# Reading a minibinder's interface with a DNA-packaging protein

The target, a DNA-packaging protein from Bacillota or possibly one domain of it: MMLELVRKALRVDGPDHDEEIQGLIAAARADLALSGVALEKAQSDDDPLIERAIITYCRAEFDYADQATDKLRQSYEMLKRHLTLSEEYRGGSS

The starting binder, 80 residues long: MSEREEREFVERALERLKGDPVAETSFKALVRRARRQREAGEPSLSIPLIAEFVLASAGGGEPSPEQVADFRRRAARSRQ

Structure prediction before any mutation:
Amino acid sequence: MMLELVRKALRVDGPDHDEEIQGLIAAARADLALSGVALEKAQSDDDPLIERAIITYCRAEFDYADQATDKLRQSYEMLKRHLTLSEEYRGGSS
Amino acid sequence: MSEREEREFVERALERLKGDPVAETSFKALVRRARRQREAGEPSLSIPLIAEFVLASAGGGEPSPEQVADFRRRAARSRQ
Repeated sequence: MMLELVRKALRVDGPDHDEEIQGLIAAARADLALSGVALEKAQSDDDPLIERAIITYCRAEFDYADQATDKLRQSYEMLKRHLTLSEEYRGGSS
Repeated sequence: MSEREEREFVERALERLKGDPVAETSFKALVRRARRQREAGEPSLSIPLIAEFVLASAGGGEPSPEQVADFRRRAARSRQ
């Protein structure tokens, strides 16, 4: 489950931050889809690269005010670019 | 759009998302990232486009394939 993977990556215990985390997961999927990743792929729960992208996005945005998140933001952008250039992950040009 | 007009637009969009904390958080994160990218001189998503996408998806809704295609074309143009 994506929520559990993200909780673990953020080192958050229990459900207290679930609404925020689900919002960040949704934001990552939206950013991927709007950038050119196929909607089906952006909504995937079983693709390792999509999981990595969502986790990286959430890590960057959960503590967005922290200076240390610049590398996470850059890593997300690089992975997103890779996905949008990959035929397997690209949505139709329409 | 001026800084003031953008702030007012964002406030109106948040009001429309009221009662859906997941969509609210999603919108705020997307806007924050777009603003950061714009300030850094990097390609960024249009804030009105972000609002349209989030509102179309809110409440468990899903944008149609035609809407997604339109959003993507508009997003590609705004990044140019």

The site follows a target helix from acidic E19 and E20, past the small residues G23, A26, A27 and A30, to L34 and the loop beyond. Alongside lies a charged and aromatic patch that includes the target's Y57, E61, R73, Y76 and E77.

All structures and outcomes here are computed predictions, and none was measured in an experiment. Mutations always refer to the binder, and each mutant is built from and compared with the working design, the best so far.

## The central helix and its edges

What follows from V22→L + S26→D + Q37→E + R72→K? Binder V22 touches target Q22, and S26 rests on target G23, A26 and A27, hydrogen-bonding to the A27 backbone. Binder Q37 hydrogen-bonds to target E77, and R72 lies against target G36 and G91.

The mutant comes out far behind in the prediction, so the starting design stays. No reliable binding pose emerges. Plausibly, aspartate is costly to bury against the helix, while the new glutamate repels target E77.

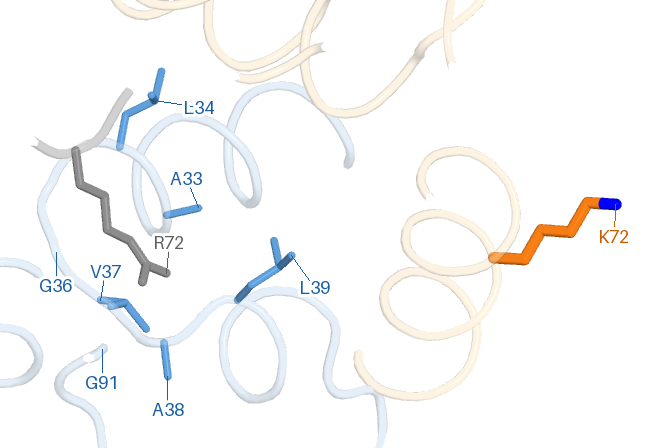
R72→K, laid onto the earlier pose near target G36, V37 and G91, with the old side chain gray, the new one orange and target residues blue. These views use one predicted model apiece and draw its polar contacts as dashes; only those that persist from model to model count as bonds in the text.

How does S26→A + S57→T + S64→T + R72→Q fare? Binder S26 faces the target's small helix residues and R72 its G36 and G91, while S57 and S64 have no lasting target contact.

It comes out ahead and becomes the working design. Binder A26 sits on target A26 and A27, and Q72 hydrogen-bonds to the backbone of target A33 and V37. A methyl group probably suits that flat, nonpolar spot, and an amide the exposed backbone, though neither mutation is tested alone.

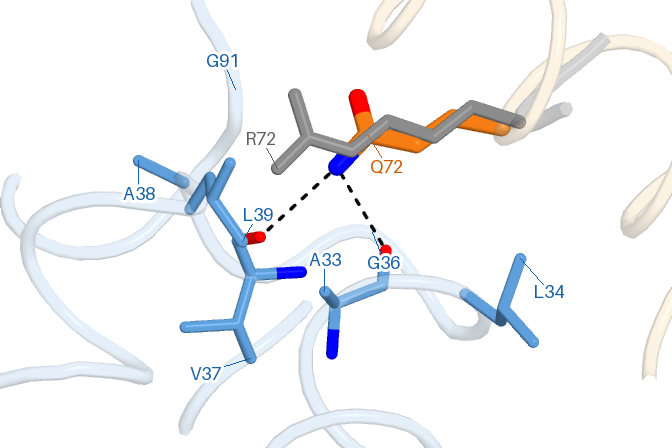
R72→Q beside target A33, G36, V37 and G91.

What about V22→I + V68→M + A75→G + R79→L? The old residues touch target Q22, L39, L34 and S35, respectively.

The prediction puts this mutant ahead, and all four mutations join the working design. Binder I22 and L79 keep the same partners, M68 reaches target A33 as well as L39, and G75 only grazes target L34. Binder R33 regains a hydrogen bond to the target's R73 backbone, and F71 its contact with target L34. Fuller nonpolar packing may explain the gain.

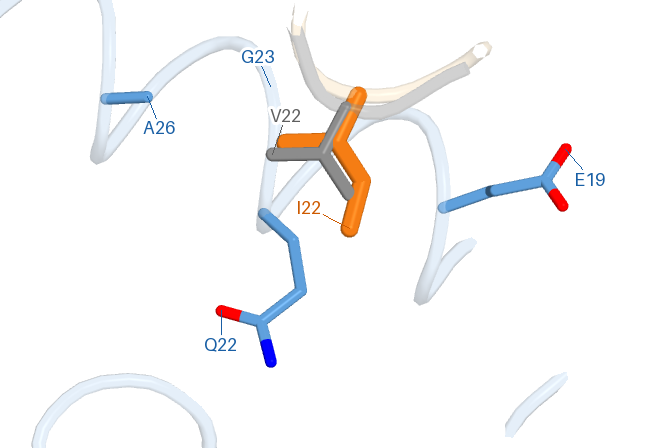
V22→I near target E19, Q22, G23 and A26.

## The charged patch and its neighbors

Where does R33→H + R36→E + E62→T + Q72→Y land? Binder R33 forms salt bridges with target E61 and E77 and contacts R73 and Y76, while R36 sits near the like charge of target R73. Binder E62 brushes target L39 and Q43, and Q72 bonds to the target backbone.

It comes out about level and is not kept. Binder H33 hydrogen-bonds to target E77, E36 pairs with target R73 but nears E61, and T62 loses contact. Binder Y72 lies on target A38, G91 and G92 and bonds to the L39 backbone. Gains and losses may cancel.

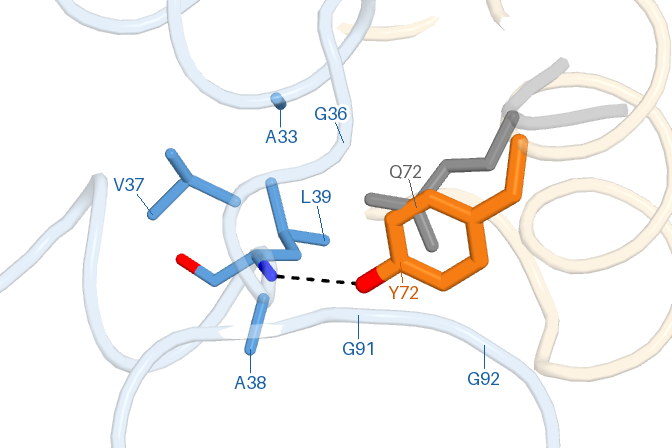
Q72→Y among target A38, L39, G91 and G92.

What is the effect of T25→I + A29→T + L49→D + L79→A? Binder T25 touches target E20 and G23, and A29 skims target L24, A27, Y57 and E61. Binder L49 and L79 meet target L34 and S35, respectively.

This mutant falls behind. Binder I25 touches target E19 and G23, and T29 settles against the residues alanine skimmed, but D49 hardly reaches target L34 and A79 leaves target S35. Replacing nonpolar cover with a charge beside that leucine is a likely cost.

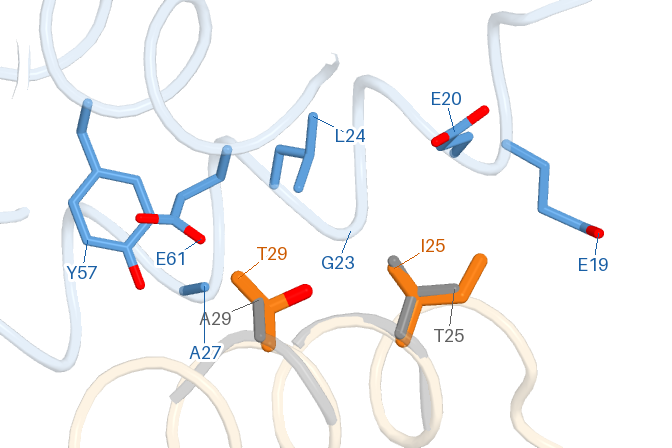
A29→T + T25→I facing target E19, G23, L24, A27, Y57 and E61.

How does A29→K + L30→F + L45→F + F71→H compare? Binder A29 makes only glancing contacts, L30 rests on target A27 and D31, and L45 and F71 both touch target L34.

It comes out behind in the prediction. Binder K29 forms salt bridges with target E20 and D63, and both new phenylalanines broaden their contacts. However, H71 scarcely meets target L34, and binder R33 leaves target R73 and Y76 while pairing with D31. The added bulk may disturb the neighboring fit.

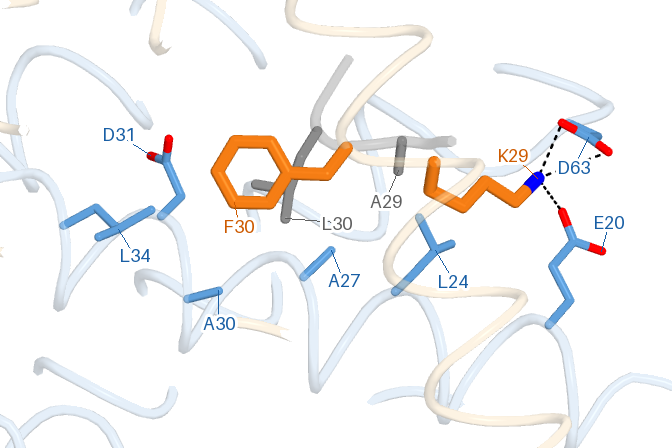
L30→F + A29→K with target E20, L24, D31, L34 and D63.

What happens with L30→M + R32→F + F53→L + F71→N? Binder L30 lies on target A27 and D31, and R32 pairs with target E61 and touches Y64. Binder F53 and F71 cover target L34, with F53 also on target A30.

The mutant lands far behind, with no dependable pose to inspect. Losing a salt bridge together with two aromatic rings around target L34 probably removes too much support.

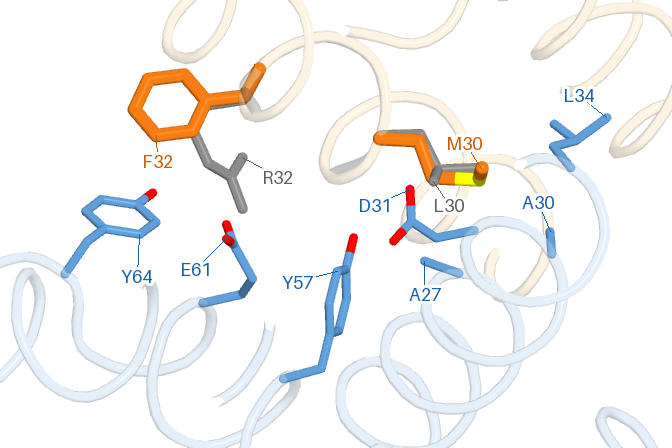
L30→M + R32→F near target A27, D31, E61 and Y64.

## The alanine-rich face

How does the design respond to A26→L + L30→M + M68→L + Q72→I? Binder A26 and L30 together cover target A26, A27 and D31. Binder M68 touches target A33 and L39, and Q72 bonds to the nearby target backbone.

The prediction places the mutant behind. The pose shifts: binder L26 keeps its partners, M30 makes only faint contact, L68 meets target A30, L39 and Q43, and I72 touches target A33 and L34 without glutamine's hydrogen bonds. Leucine at binder position 26 may hold the helices apart.

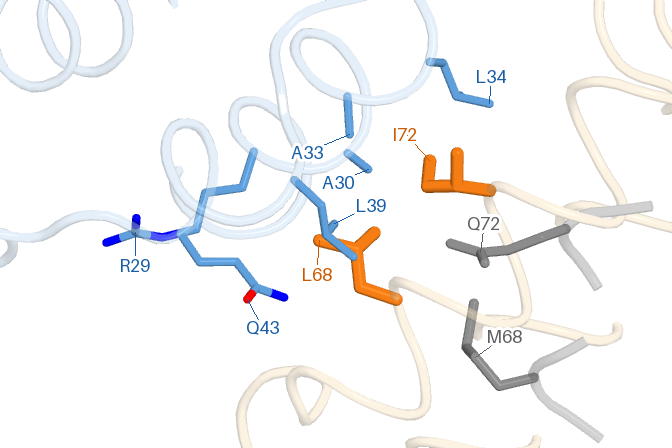
Q72→I + M68→L near target A30, A33, L34, L39 and Q43, with the old binder laid onto the new pose.

What comes of A26→N + R32→L + Q37→S + F53→R? Binder A26 sits on target A26 and A27, R32 and Q37 engage target E61 and E77, and F53 covers target A30 and L34.

This one finishes far behind, and its placement on the target is uncertain. A likely reason is that it puts polar groups against nonpolar surface while removing partners for the target's acids.

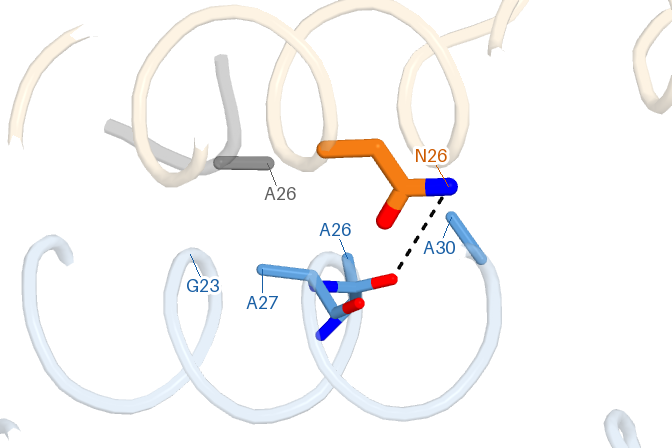
A26→N opposite target G23, A26, A27 and A30.

And M1→P + T25→G + F53→Y + E62→T? Binder M1 has no regular target partner, T25 touches target E20 and G23, F53 lies on target A30 and L34, and E62 grazes target L39 and Q43.

The result is about even, leaving the working design unchanged. Binder Y53 keeps phenylalanine's contacts, G25 and T62 touch the target only lightly, and P1 stays clear. Retaining the ring seems to preserve the packing.

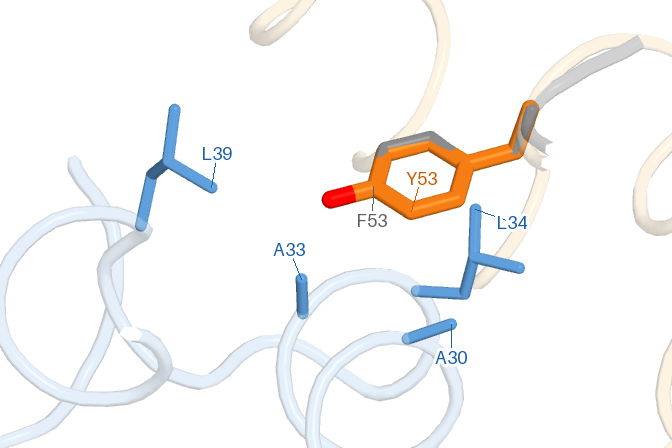
F53→Y over target A30, A33, L34 and L39.

## Between the helix and the charged patch

Where does I22→H + L30→P + R33→M + R36→K stand? Binder I22 touches target Q22, L30 meets target A27 and D31, R33 bridges target E61 and E77, and R36 lies against target R73.

It comes out far behind. Binder H22 and K36 bond to the backbone of target Q22 and Y64, respectively, and M33 lies in the patch without salt bridges. Binder P30 retains only target A27. Proline probably distorts the binder's main contact helix, though it arrives with other changes.

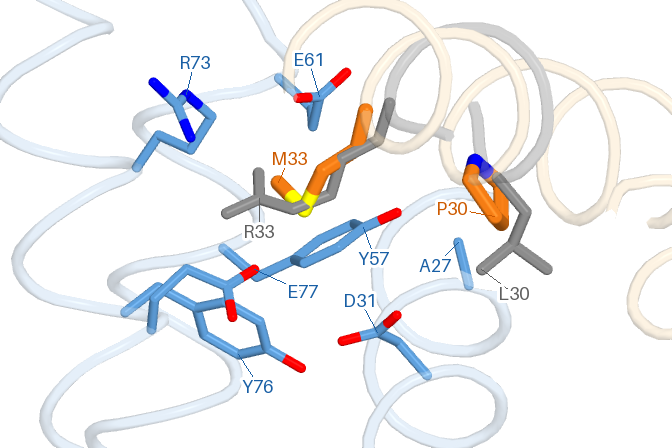
R33→M + L30→P with target A27, D31, E61, R73, Y76 and E77.

What does L30→F + R33→Y + E62→K + L79→F do? Binder L30 and R33 span the target's helix and charged patch, E62 skims target L39 and Q43, and L79 touches target S35.

The mutant ends up behind the working design. Binder F30 meets target A30, D31 and L34 but leaves A27, and Y33 packs into the patch, hydrogen-bonding to target E77 as binder Q37 loses that bond. Binder F79 stays on target S35, and K62 has no stable contact. The bulky rings may fit less well despite their broad contacts.

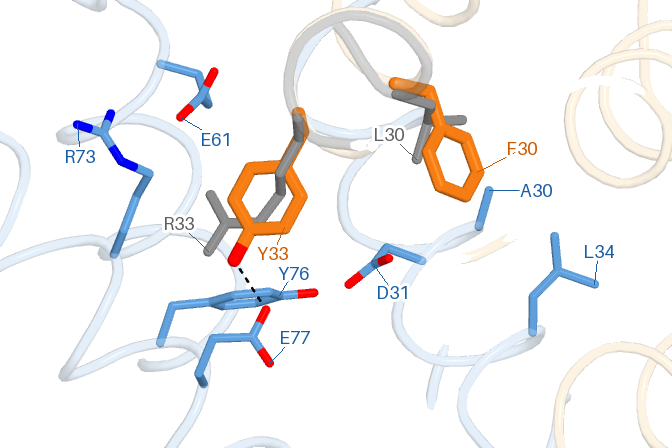
R33→Y + L30→F beside target A30, D31, L34, E61 and E77.

## Around target L34 and the rim

How does L45→F + F53→R + Q72→I + L79→H turn out? Binder L45 and F53 touch target L34, Q72 bonds to the backbone of target A33 and V37, and L79 meets target S35.

The prediction leaves it far behind. Binder F45 and R53 still touch target L34, but I72 makes little contact, H79 has none that lasts, and R33 loses target R73. Burying arginine's charge on nonpolar surface is a plausible penalty.

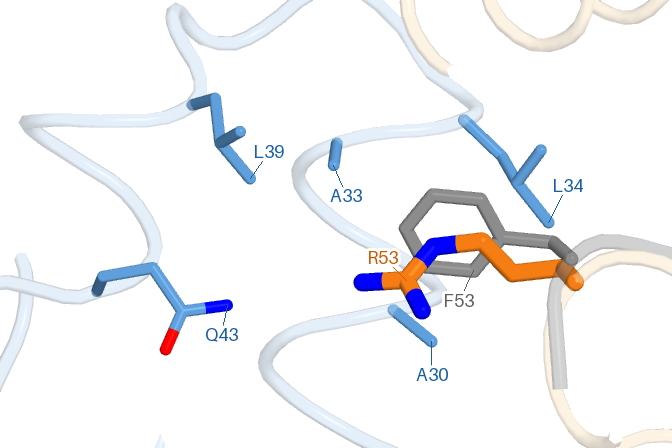
F53→R near target A30, L34, L39 and Q43.

What results from L30→F + L45→Y + L49→Y + Q72→Y? Binder L30 rests on target A27 and D31, L45 and L49 flank target L34, and Q72 bonds to the target backbone.

This mutant comes out far behind. Every new ring touches target L34, while binder R33 trades its salt bridge with target E61 for one with D31, and binder A26 loses target A26. Crowding around the leucine may strain the rest of the interface.

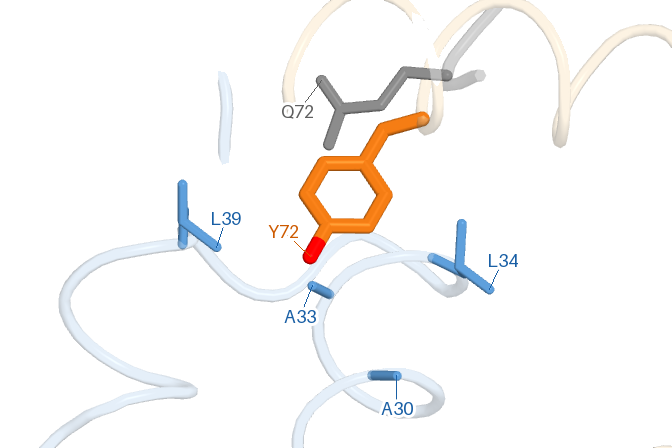
Q72→Y near target A30, A33, L34 and L39, with the old binder laid onto the new pose.

How about R33→H + S44→A + F53→Y + E62→Q? Binder R33 bridges target E61 and E77, S44 has no consistent contact, F53 covers target A30 and L34, and E62 brushes target L39 and Q43.

It runs about level with the working design, which stays. Binder H33 hydrogen-bonds to target E77 and Q62 to target Q43, while Y53 keeps the ring's contacts and A44 remains off the interface. The contacts do not clearly explain why losing the salt bridges costs so little.

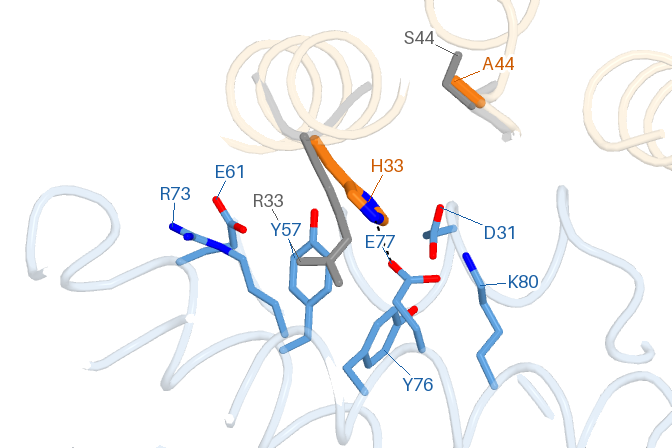
R33→H + S44→A with target D31, E61, Y76, E77 and K80.

What is predicted for G19→D + E52→D + F53→Y + E62→K? Binder G19 and E52 lack steady target partners, F53 sits on target A30 and L34, and E62 just reaches target L39 and Q43.

The two designs come out roughly even, and the mutant is not carried forward. Binder Y53 holds the same partners and the other new residues make no lasting contact, which suggests a largely unchanged interface.

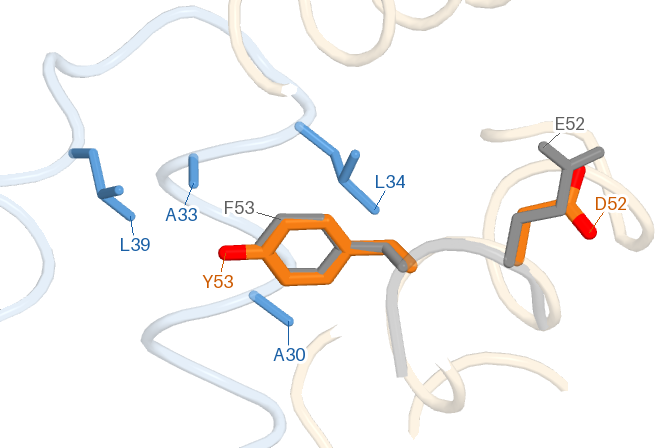
F53→Y + E52→D near target A30, A33, L34 and L39.

## The whole interface

The best design overall carries V22→I + S26→A + S57→T + S64→T + V68→M + R72→Q + A75→G + R79→L. It comes out far ahead of the start in the prediction, with a confidently modelled interface.

Its sequence: MSEREEREFVERALERLKGDPIAETAFKALVRRARRQREAGEPSLSIPLIAEFVLATAGGGEPTPEQMADFQRRGARSLQ

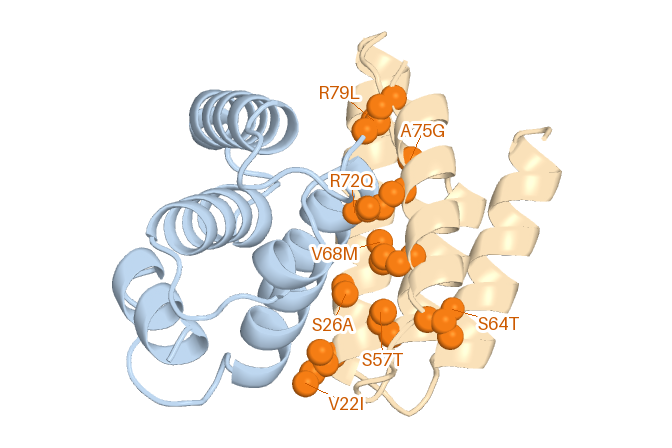
The final complex, with the target pale blue, the binder pale orange and side chains that differ from the start as orange spheres.

Because mutations come in groups, preferences at single positions are inferences. Along the target's flat helix face, the predictions favor a small, nonpolar alanine at binder position 26 and leucine at 30. Around target L34, they favor leucines at binder positions 45 and 49, phenylalanine at 71, and phenylalanine or tyrosine at 53. Binder I22, M68 and L79 extend the packing, and Q72 supplies hydrogen bonds to the target backbone.

At target E61 and E77, the predictions favor positive or hydrogen-bonding partners such as binder R32, R33 and Q37, with histidine tolerated at 33. Binder position 62 accepts varied side chains. The changes to avoid, on these predictions, are larger residues at 26 or 29, proline in the contact helix, charges at 49 or 53, polar replacements at 71, and extra aromatic rings crowded around target L34.